# Side-chain replacements in a minibinder against a phage tail protein

The target was a phage tail protein from Lactobacillaceae, possibly a single domain of it.

Target sequence: MTVKKATDKFEFGGLQLDLKLTGSSVLNIEKRLGKSMMSLFMSADGGMKLPPLNEMLIVLQGANQTHGITDDKIIKAFDKYYEAGNVPMDLFSVLTDLFQESGFFGKTDSASKTTTESEPTLDSEPANTDSKL

Starting binder sequence: PSEEEVAQYLIRRLDRASAEVQAFFKEVAKKKMGGDNSVDLEELERLRRELLSFRRQTERFLRKYHDPAILKRVKYAFIELKSYFNVLILVINS

Co-folded model of the target and the binder:
């Protein structure tokens, strides 16, 4: 079963980003971080952590395929993203979705099905249904 | 029950599920640091089924209720769970 993955479109603080993780993007990101991609999410004791904002922005910039998006533009875009009511957890969610959808880090069948088919978001529009439970 | 009461109950359960994912992540991560790549697949599948169930419950909540502050709180509780589960999968597959 072969899945050709297009980039994920992401409007970020006025920027139109096309996000895709490739082997070269991961290598460049890890070089800038000074650590492995998996170290982003792991504390020294093996617990899970939210990466610092600067690290998340490095990942975002490195995963973006749109030309001309500098670090400075990403930083300024975050200010607008935050002013629009978003918080670092929103960015974290975008990045973890990107990592899972990319398949670059590998997949298990049950895990892959969970993330690709269970996207629950939102753009909430209240449904008028008589379904009751 | 009021919208706030339903939200509080759902958030508490979402937060507990998030803590379970974080605990399982720590177990898997420590084993991998020690060279053991084995994974309790039964527990992973249980957590996956919980995530899917909470996705549906969250979607129903967001469709039924209207208070923007309450909807936001419920939404972020689920986003946290989903994001932690995605990170768990990354470590399992790494």
């Amino acid at each position: 079963m072969t899945v050709k993955k297009a980039t994920d479109k992401f409007e970020f603080g006025g920027l139109q980003l096309d996000l895709k993780l490739t082997g070269s993007s991961v290598l460049n990101i890890e070089k800038r971080l000074g650590k492995s991609m998996m170290s982003l999410f792991m504390s020294a004791d093996g617990g899970m952590k939210l990466p610092p904002l600067n690290e998340m922005l490095i990942v975002l910039q490195g995963a973006n395929q749109t030309h001309g998006i500098t670090d400075d533009k990403i930083i300024k875009a975050f200010d607008k993203y935050y002013e629009a009511g978003n918080v670092p957890m929103d960015l974290f969610s975008v990045l973890t979705d990107l990592f899972q959808e990319s398949g670059f880090f590998g997949k298990t069948d049950s895990a892959s099905k969970t993330t690709t088919e269970s996207e629950p978001t939102l753009d909430s529009e209240p449904a008028n249904t008589d379904s009751k439970l | 029950p009021s919208e706030e009461e339903v939200a509080q109950y759902l958030i508490r359960r979402l937060d507990r599920a998030s803590a379970e994912v974080q605990a399982f992540f720590k177990e898997v991560a420590k084993k991998k640091m020690g060279g053991d790549n084995s994974v309790d697949l039964e527990e992973l599948e249980r957590l996956r089924r919980e995530l899917l169930s909470f996705r549906r419950q969250t979607e129903r909540f967001l469709r039924k209720y209207h208070d923007p502050a309450i909807l936001k709180r419920v939404k972020y509780a689920f986003i946290e769970l989903k994001s932690y589960f995605n990170v768990l999968i990354l470590v399992i597959n790494s």

All structures and outcomes described here are model predictions, and none was checked by experiment.

## Trial 1: Lys30→Ile, Arg60→Val and Val87→Tyr

With Lys30→Ile, Arg60→Val and Val87→Tyr, the binder ranked far lower than the starting design, which was retained. Position 30 only grazed the target, and position 60 made no lasting contact. In helix 3, Val87 had rested against the target's hydrophobic Phe41, Met48 and Phe92. Tyrosine also reached target Leu50 and Thr96 and hydrogen-bonded to the Lys49 backbone, but binder Val91 lost target Met38. The ring may have been too bulky, although its effect was not isolated.

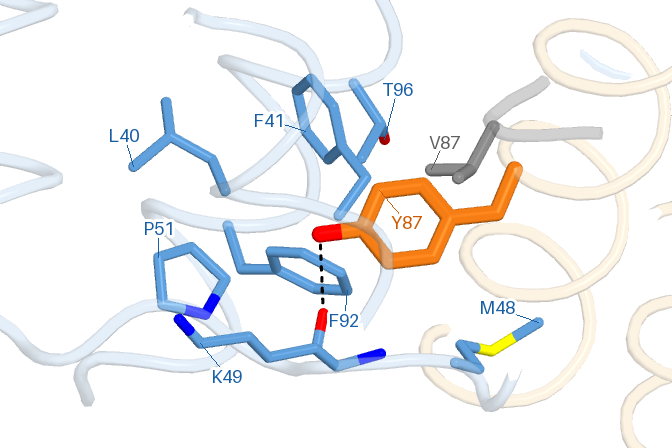
Binder Val87→Tyr, with the old side chain gray, the new one orange and target residues, including Phe41, Met48 and Phe92, blue. Here and below, any dashes link polar atoms that lie close in one sampled model; only those that persist from model to model count as bonds in the text.

## Trial 2: Leu51→Tyr

Leu51→Tyr in helix 2 left computed binding about the same, so the starting design stayed. Neither side chain touched the target consistently, which probably left the larger ring little to contribute.

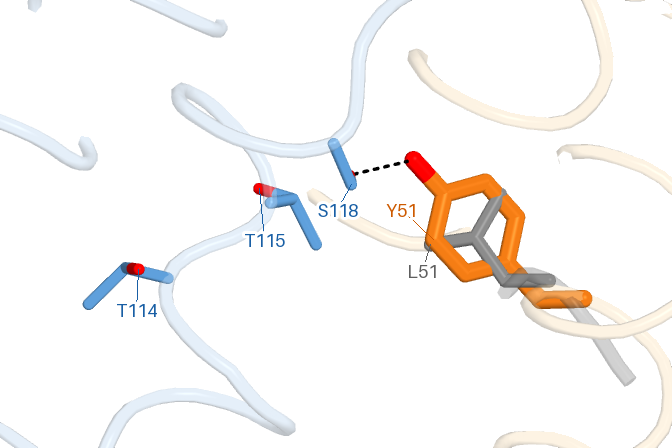
Binder Leu51→Tyr with target Thr114, Thr115 and Ser118.

## Trial 3: Gln22→Val

Gln22→Val in helix 1 gave a poorer predicted binder and was dropped. Like glutamine, valine lay against target Met48, but the salt bridge between binder Lys26 and target Asp45 disappeared. A short, branched side chain may have supported this stretch of helix less well.

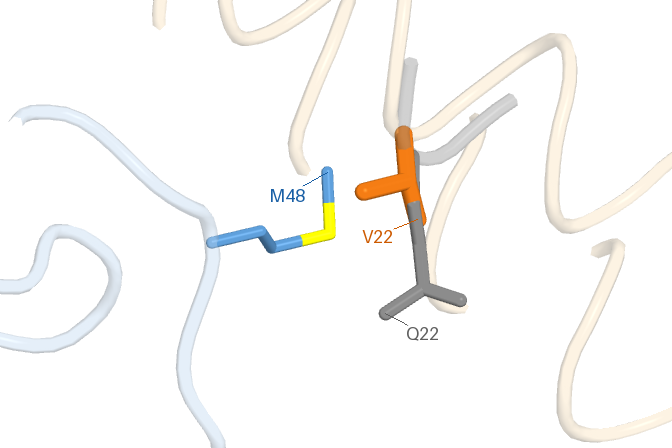
Binder Gln22→Val with target Met48.

## Trial 4: Val87→Leu

Val87→Leu in helix 3 ranked higher and became the best design so far. Leucine kept valine's contacts with target Phe41, Met48 and Phe92 and extended to Thr96, which binder Ser83 now also touched and hydrogen-bonded. The extra carbon plausibly filled this hydrophobic patch better, without the bulk of tyrosine.

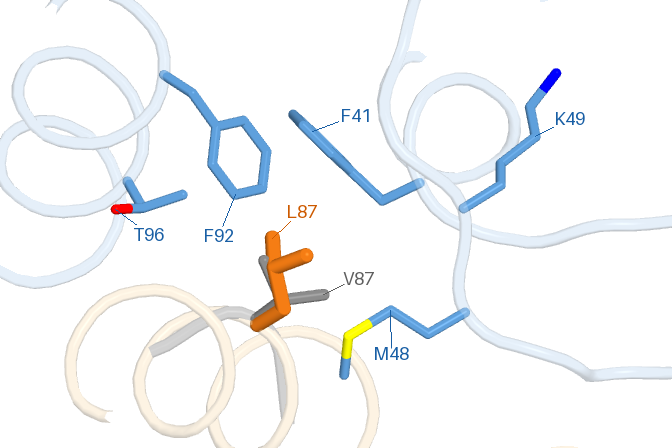
Binder Val87→Leu with target Phe41, Met48, Phe92 and Thr96.

## Trial 5: Ile79→Asn

Computed binding went down with Ile79→Asn in helix 3, and isoleucine was retained. It had only brushed target Met89 and Ser93, and asparagine brushed Ser93 alone. Yet the binder moved: its Tyr76 gave up a hydrogen bond to target Asp90 and met Met89, while its Asn93 stopped resting on target Gly106. Even a marginal contact position may help seat a helix.

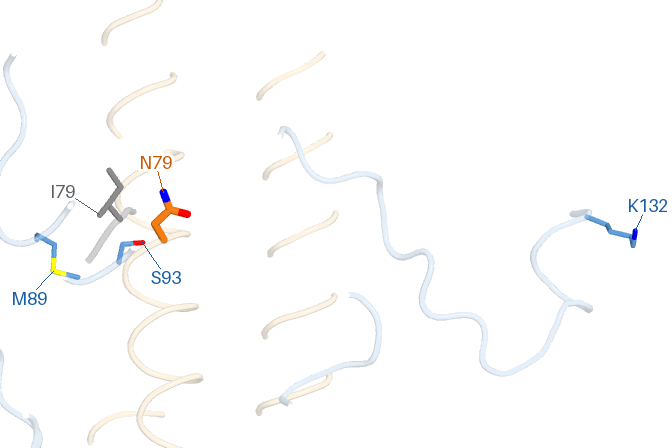
Binder Ile79→Asn with target Met89, Ser93 and Lys132.

## Trial 6: Gln22→Glu

Gln22→Glu came out behind in the prediction and was discarded. Where glutamine had leaned on target Met48, glutamate hydrogen-bonded to its backbone and lay against Gly47. The binder shifted, and its Ala29 lost target Gly46. A negative charge may be unwelcome beside a target loop that already carries Asp45.

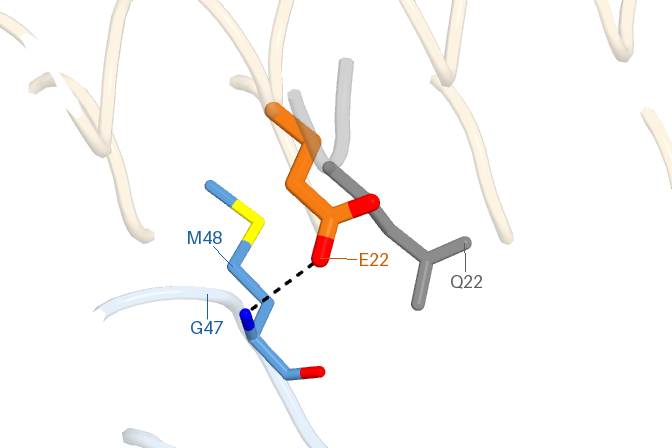
Binder Gln22→Glu with target Gly47 and Met48.

## Trial 7: Lys30→Gln, Lys72→Arg and Glu80→Gln

Together, Lys30→Gln, Lys72→Arg and Glu80→Gln came out ahead in the prediction and joined Leu87 in the best design so far. In helix 1, Gln30 hydrogen-bonded to the backbone of target Asp45, a residue lysine had only skimmed, and binder Met33 also reached Asp45. In helix 3, Gln80 settled against target Met89, whereas glutamate had had no regular partner. Binder Tyr76 exchanged target Asp90 for Met89, and position 72 lost its faint contact with target Gly85. Either glutamine could have helped, through the new bond or by removing charge near a nonpolar residue, but no replacement could be credited individually.

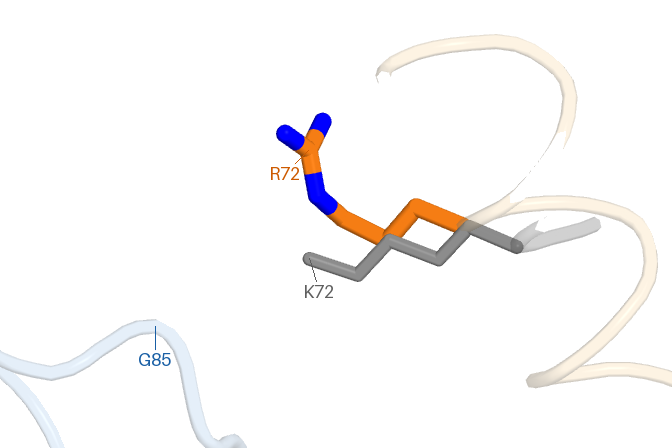
Binder Lys72→Arg with target Gly85.

## Trial 8: Ser94→Gln

Ser94→Gln, at the binder's C-terminus, ranked about level with the best design so far and was not adopted. Serine had lightly touched target Met38 and Phe105. Glutamine lay more fully against Met38 and the binder moved, but a contact from a flexible chain end may be worth little.

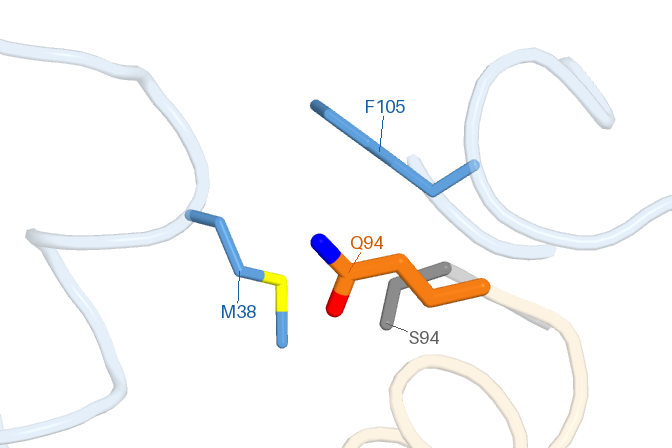
Binder Ser94→Gln with target Met38 and Phe105.

## Trial 9: Gln30→His, Ile79→Lys and Lys82→Glu

Gln30→His, Ile79→Lys and Lys82→Glu made a much poorer predicted binder, and none was kept. In helix 3, Lys82 had formed a salt bridge with target Asp97 and a hydrogen bond with Ser93. Glutamate lost both and placed a like charge near Asp97. Binder His30 lacked the bond to the target's Asp45 backbone, and the binder shifted. A new salt bridge from its Lys79 to target Asp90 did not compensate. Charge repulsion was a likely contributor, though it was not tested alone.

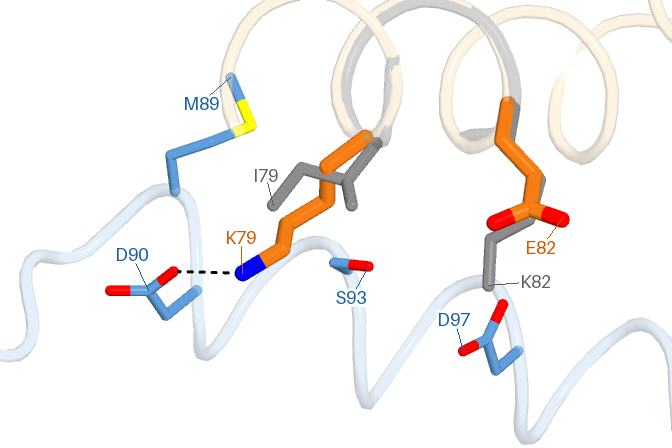
Binder Ile79→Lys and Lys82→Glu with target Met89, Asp90, Ser93 and Asp97, the old binder overlaid on the new pose.

## Trial 10: Phe78→Tyr

After Phe78→Tyr in helix 3, computed binding was essentially unchanged, and phenylalanine stayed. It had made no persistent contact, whereas tyrosine reached target Leu133. That residue ends the target sequence and may be too mobile to serve as an anchor.

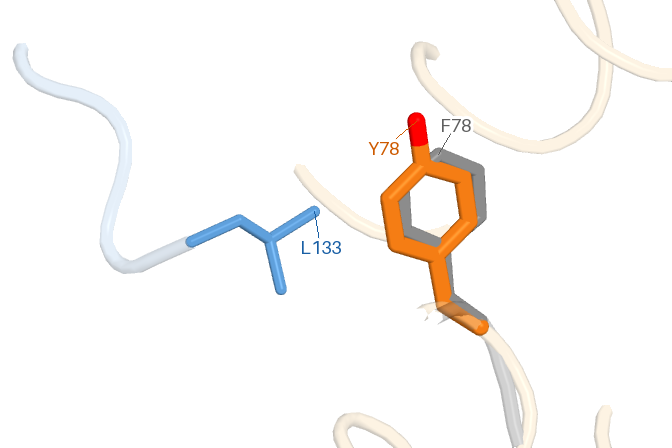
Binder Phe78→Tyr with target Leu133, the old binder overlaid on the new pose.

## Trial 11: Gln22→Glu, Asn37→Asp and Val91→Leu

The combination of Gln22→Glu, Asn37→Asp and Val91→Leu ranked lower and was set aside. Binder positions 22 and 91 still met target Met48 and Met38 respectively, and loop position 37 remained unengaged. However, the binder shifted, separating its Met33 from target Gly46 and its Tyr84 from target Leu50. Glu22 had already been unfavorable alone, so the other replacements need not have been harmful.

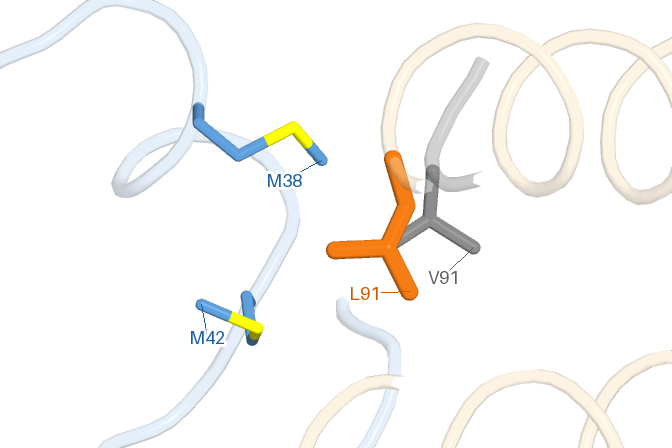
Binder Val91→Leu with target Met38 and Met42.

## Trial 12: Glu59→Leu

Glu59→Leu in helix 2 came out roughly even in the prediction and was not carried forward. Glutamate had no stable partner in the best design so far, while leucine touched target Leu133. As in trial 10, reaching the target's terminus brought no evident benefit.

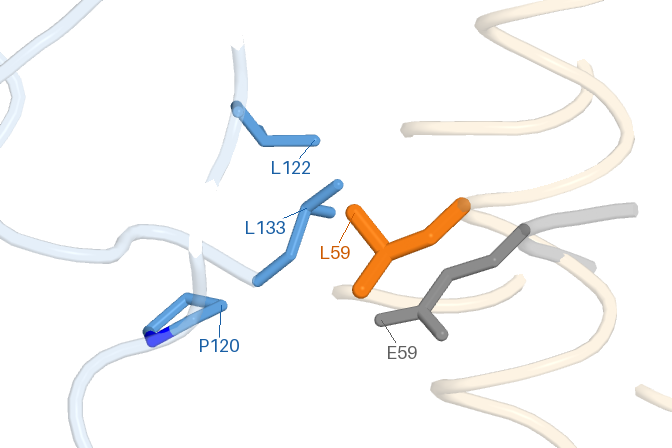
Binder Glu59→Leu with target Pro120, Leu122 and Leu133.

## Trial 13: Tyr84→Phe, Phe85→Val and Ser94→Val

With Tyr84→Phe, Phe85→Val and Ser94→Val, the ranking hardly moved, and the best design so far stood. In helix 3, Phe84 kept tyrosine's contacts with target Met48 and Phe92 but lost Leu50. Binder position 85 stayed out of steady contact, and position 94 remained marginal. This suggested that the hydroxyl of Tyr84 was dispensable, at least in this combination.

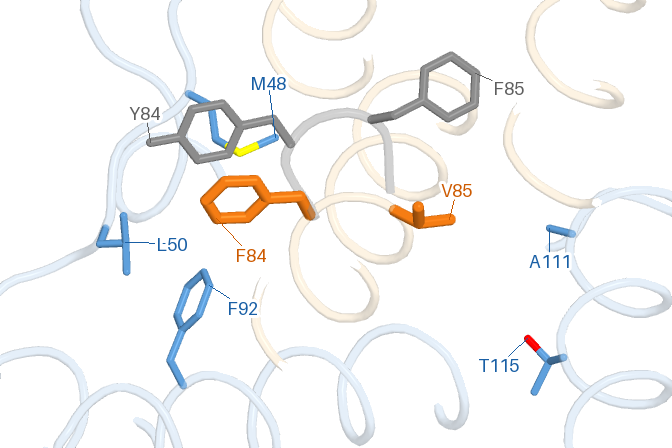
Binder Tyr84→Phe and Phe85→Val with target residues including Met48, Leu50 and Phe92.

## Trial 14: Phe25→Gln

Phe25→Gln in helix 1 sent computed binding sharply down and was rejected. The ring had nestled among target Met38, Met42, Gly47 and Met48. Glutamine retained only Met48 of these, while hydrogen-bonding to the Gly46 and Met48 backbones. The binder moved, and its Met33 lost target Asp45 and Gly46. Hydrogen bonds, which must compete with water, apparently could not replace an aromatic ring among methionines.

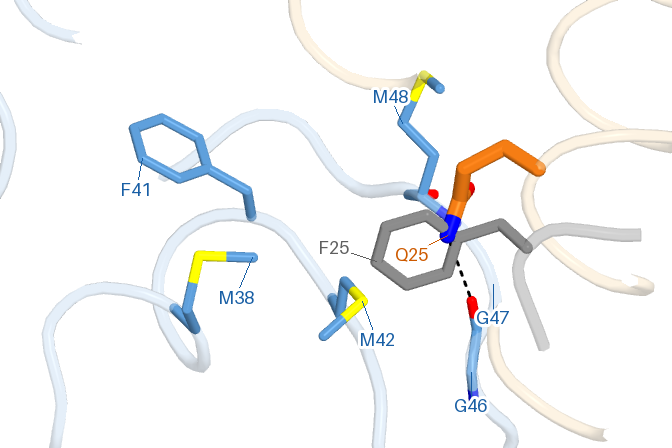
Binder Phe25→Gln with target Met38, Met42, Gly46, Gly47 and Met48.

## Trial 15: Lys26→Ser, Ala29→Tyr and Asn93→Thr

Lys26→Ser, Ala29→Tyr and Asn93→Thr came out far behind in the prediction and were dropped. In helix 1, Ser26 traded lysine's salt bridge with target Asp45 for a hydrogen bond to the Gly46 backbone. Binder Tyr29 met target Met42 instead of Gly46, while Thr93 in helix 3 still touched target Gly106. The binder repositioned, taking its Met33 off target Asp45 and Gly46. Lost charge pairing or crowding at this loop could explain the result.

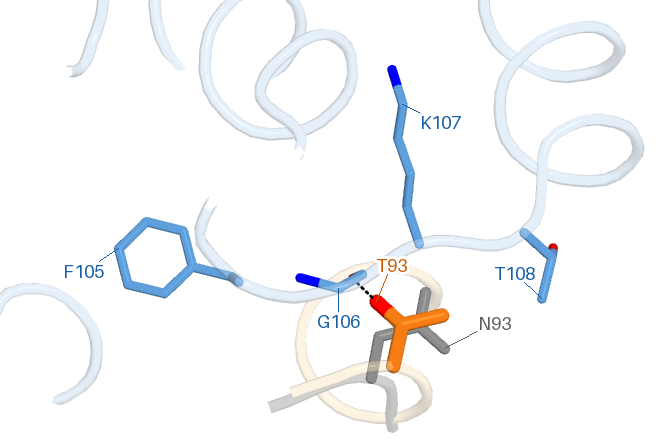
Binder Asn93→Thr with target Phe105, Gly106, Lys107 and Thr108.

## Trial 16: Leu52→His

Leu52→His in helix 2 gave a comparable predicted binder and was not retained. Leucine had just grazed target Thr114, and histidine found no lasting partner. Binder Ile89 and Asn93 lost target Ala111 and Gly106 respectively, suggesting that those contacts carried little weight.

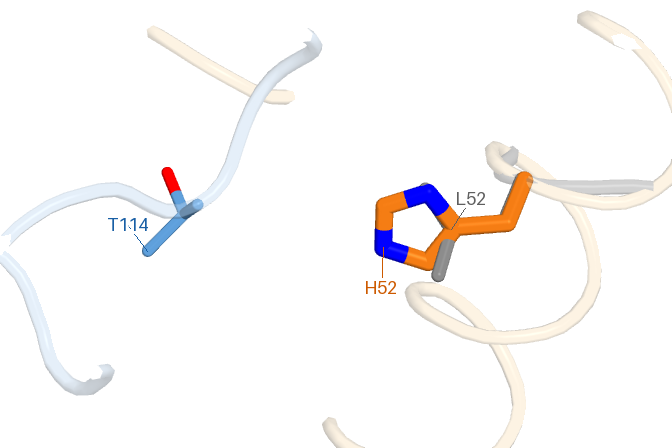
Binder Leu52→His with target Thr114, the old binder overlaid on the new pose.

## Trial 17: Phe25→Trp, Ile79→Val and Ser94→Ala

The design carrying Phe25→Trp, Ile79→Val and Ser94→Ala ranked lower and was discarded. Tryptophan kept most of phenylalanine's partners, exchanged target Met38 for Phe41 and hydrogen-bonded to the Gly46 backbone. The binder shifted, and its Lys26 and Met33 came away from target Gly46. Binder Val79 kept isoleucine's light contacts, while Ala94 lost serine's. The larger ring may have fitted the loop less well, but the other replacements could also have contributed.

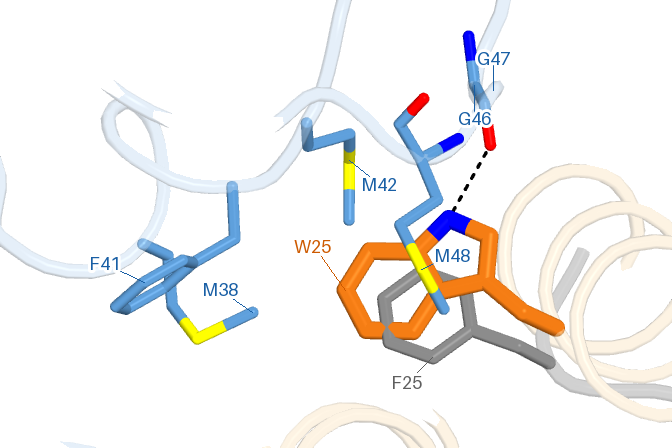
Binder Phe25→Trp with target Met38, Phe41, Met42, Gly46 and Met48.

## Trial 18: Ser83→Gln, Tyr84→Phe and Leu87→Thr

With Ser83→Gln, Tyr84→Phe and Leu87→Thr, all in helix 3, computed binding went down, and none was kept. Gln83 gained contact with target Met89 and hydrogen bonds to Ser93 and Thr96. However, binder Phe84 lost target Leu50 and Phe92, and binder Thr87 lost target Phe92 and Thr96. The binder moved, and the salt bridge from its Lys82 to target Asp97 broke. The new polar bonds seemingly did not repay these losses.

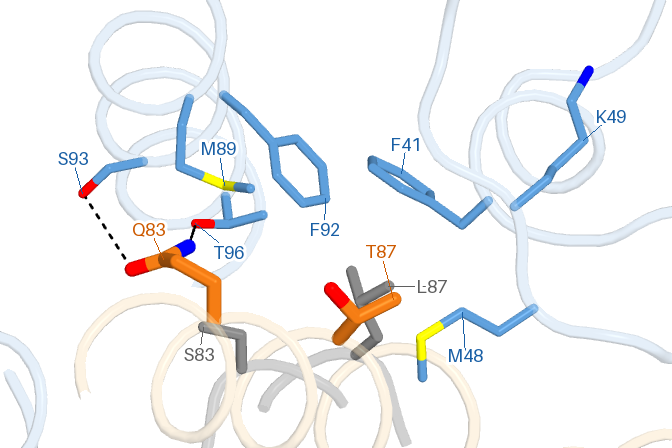
Binder Leu87→Thr and Ser83→Gln with target Phe41, Met48, Met89, Phe92, Ser93 and Thr96.

## What the target wants from a binder

The best design overall came from trial 7. It carried Lys30→Gln, Lys72→Arg, Glu80→Gln and Val87→Leu, ranked higher than the start and had a confidently predicted interface.

Final binder sequence: PSEEEVAQYLIRRLDRASAEVQAFFKEVAQKKMGGDNSVDLEELERLRRELLSFRRQTERFLRKYHDPAILRRVKYAFIQLKSYFNLLILVINS

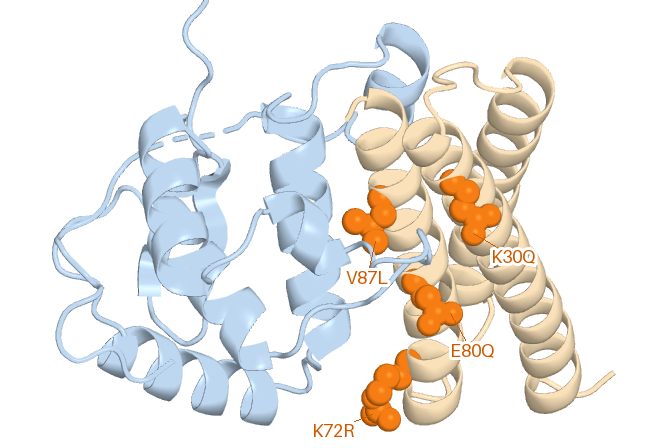
The final complex, with the target pale blue, the binder pale orange and side chains that differ from the start as orange spheres.

The predictions favored a hydrophobic center built from binder helices 1 and 3. Phe25 suited the target's Met38, Met42 and Met48, leucine was the best residue tried at position 87 against target Phe41, Met48 and Phe92, and an aromatic ring at position 84 lay alongside. Binder Leu90 and Val91 extended this surface, though neither was varied alone.

Around that center, the favored design paired binder Lys26 and Lys82 with target Asp45 and Asp97. It had neutral glutamines at positions 22, 30 and 80, a small residue at 29 and isoleucine at 79. Of these preferences, only those at 22 and 79 rested on single replacements.

The predictions argued against a polar residue at binder position 25, valine or glutamate at 22, and asparagine at 79. Less certainly, they disfavored a negative charge at 82, threonine at 87, and larger rings at 25, 29 or 87. Single replacements in helix 2 and new contacts at either chain's C-terminus made little difference, and extra hydrogen bonds did not raise computed binding when hydrophobic packing was given up for them.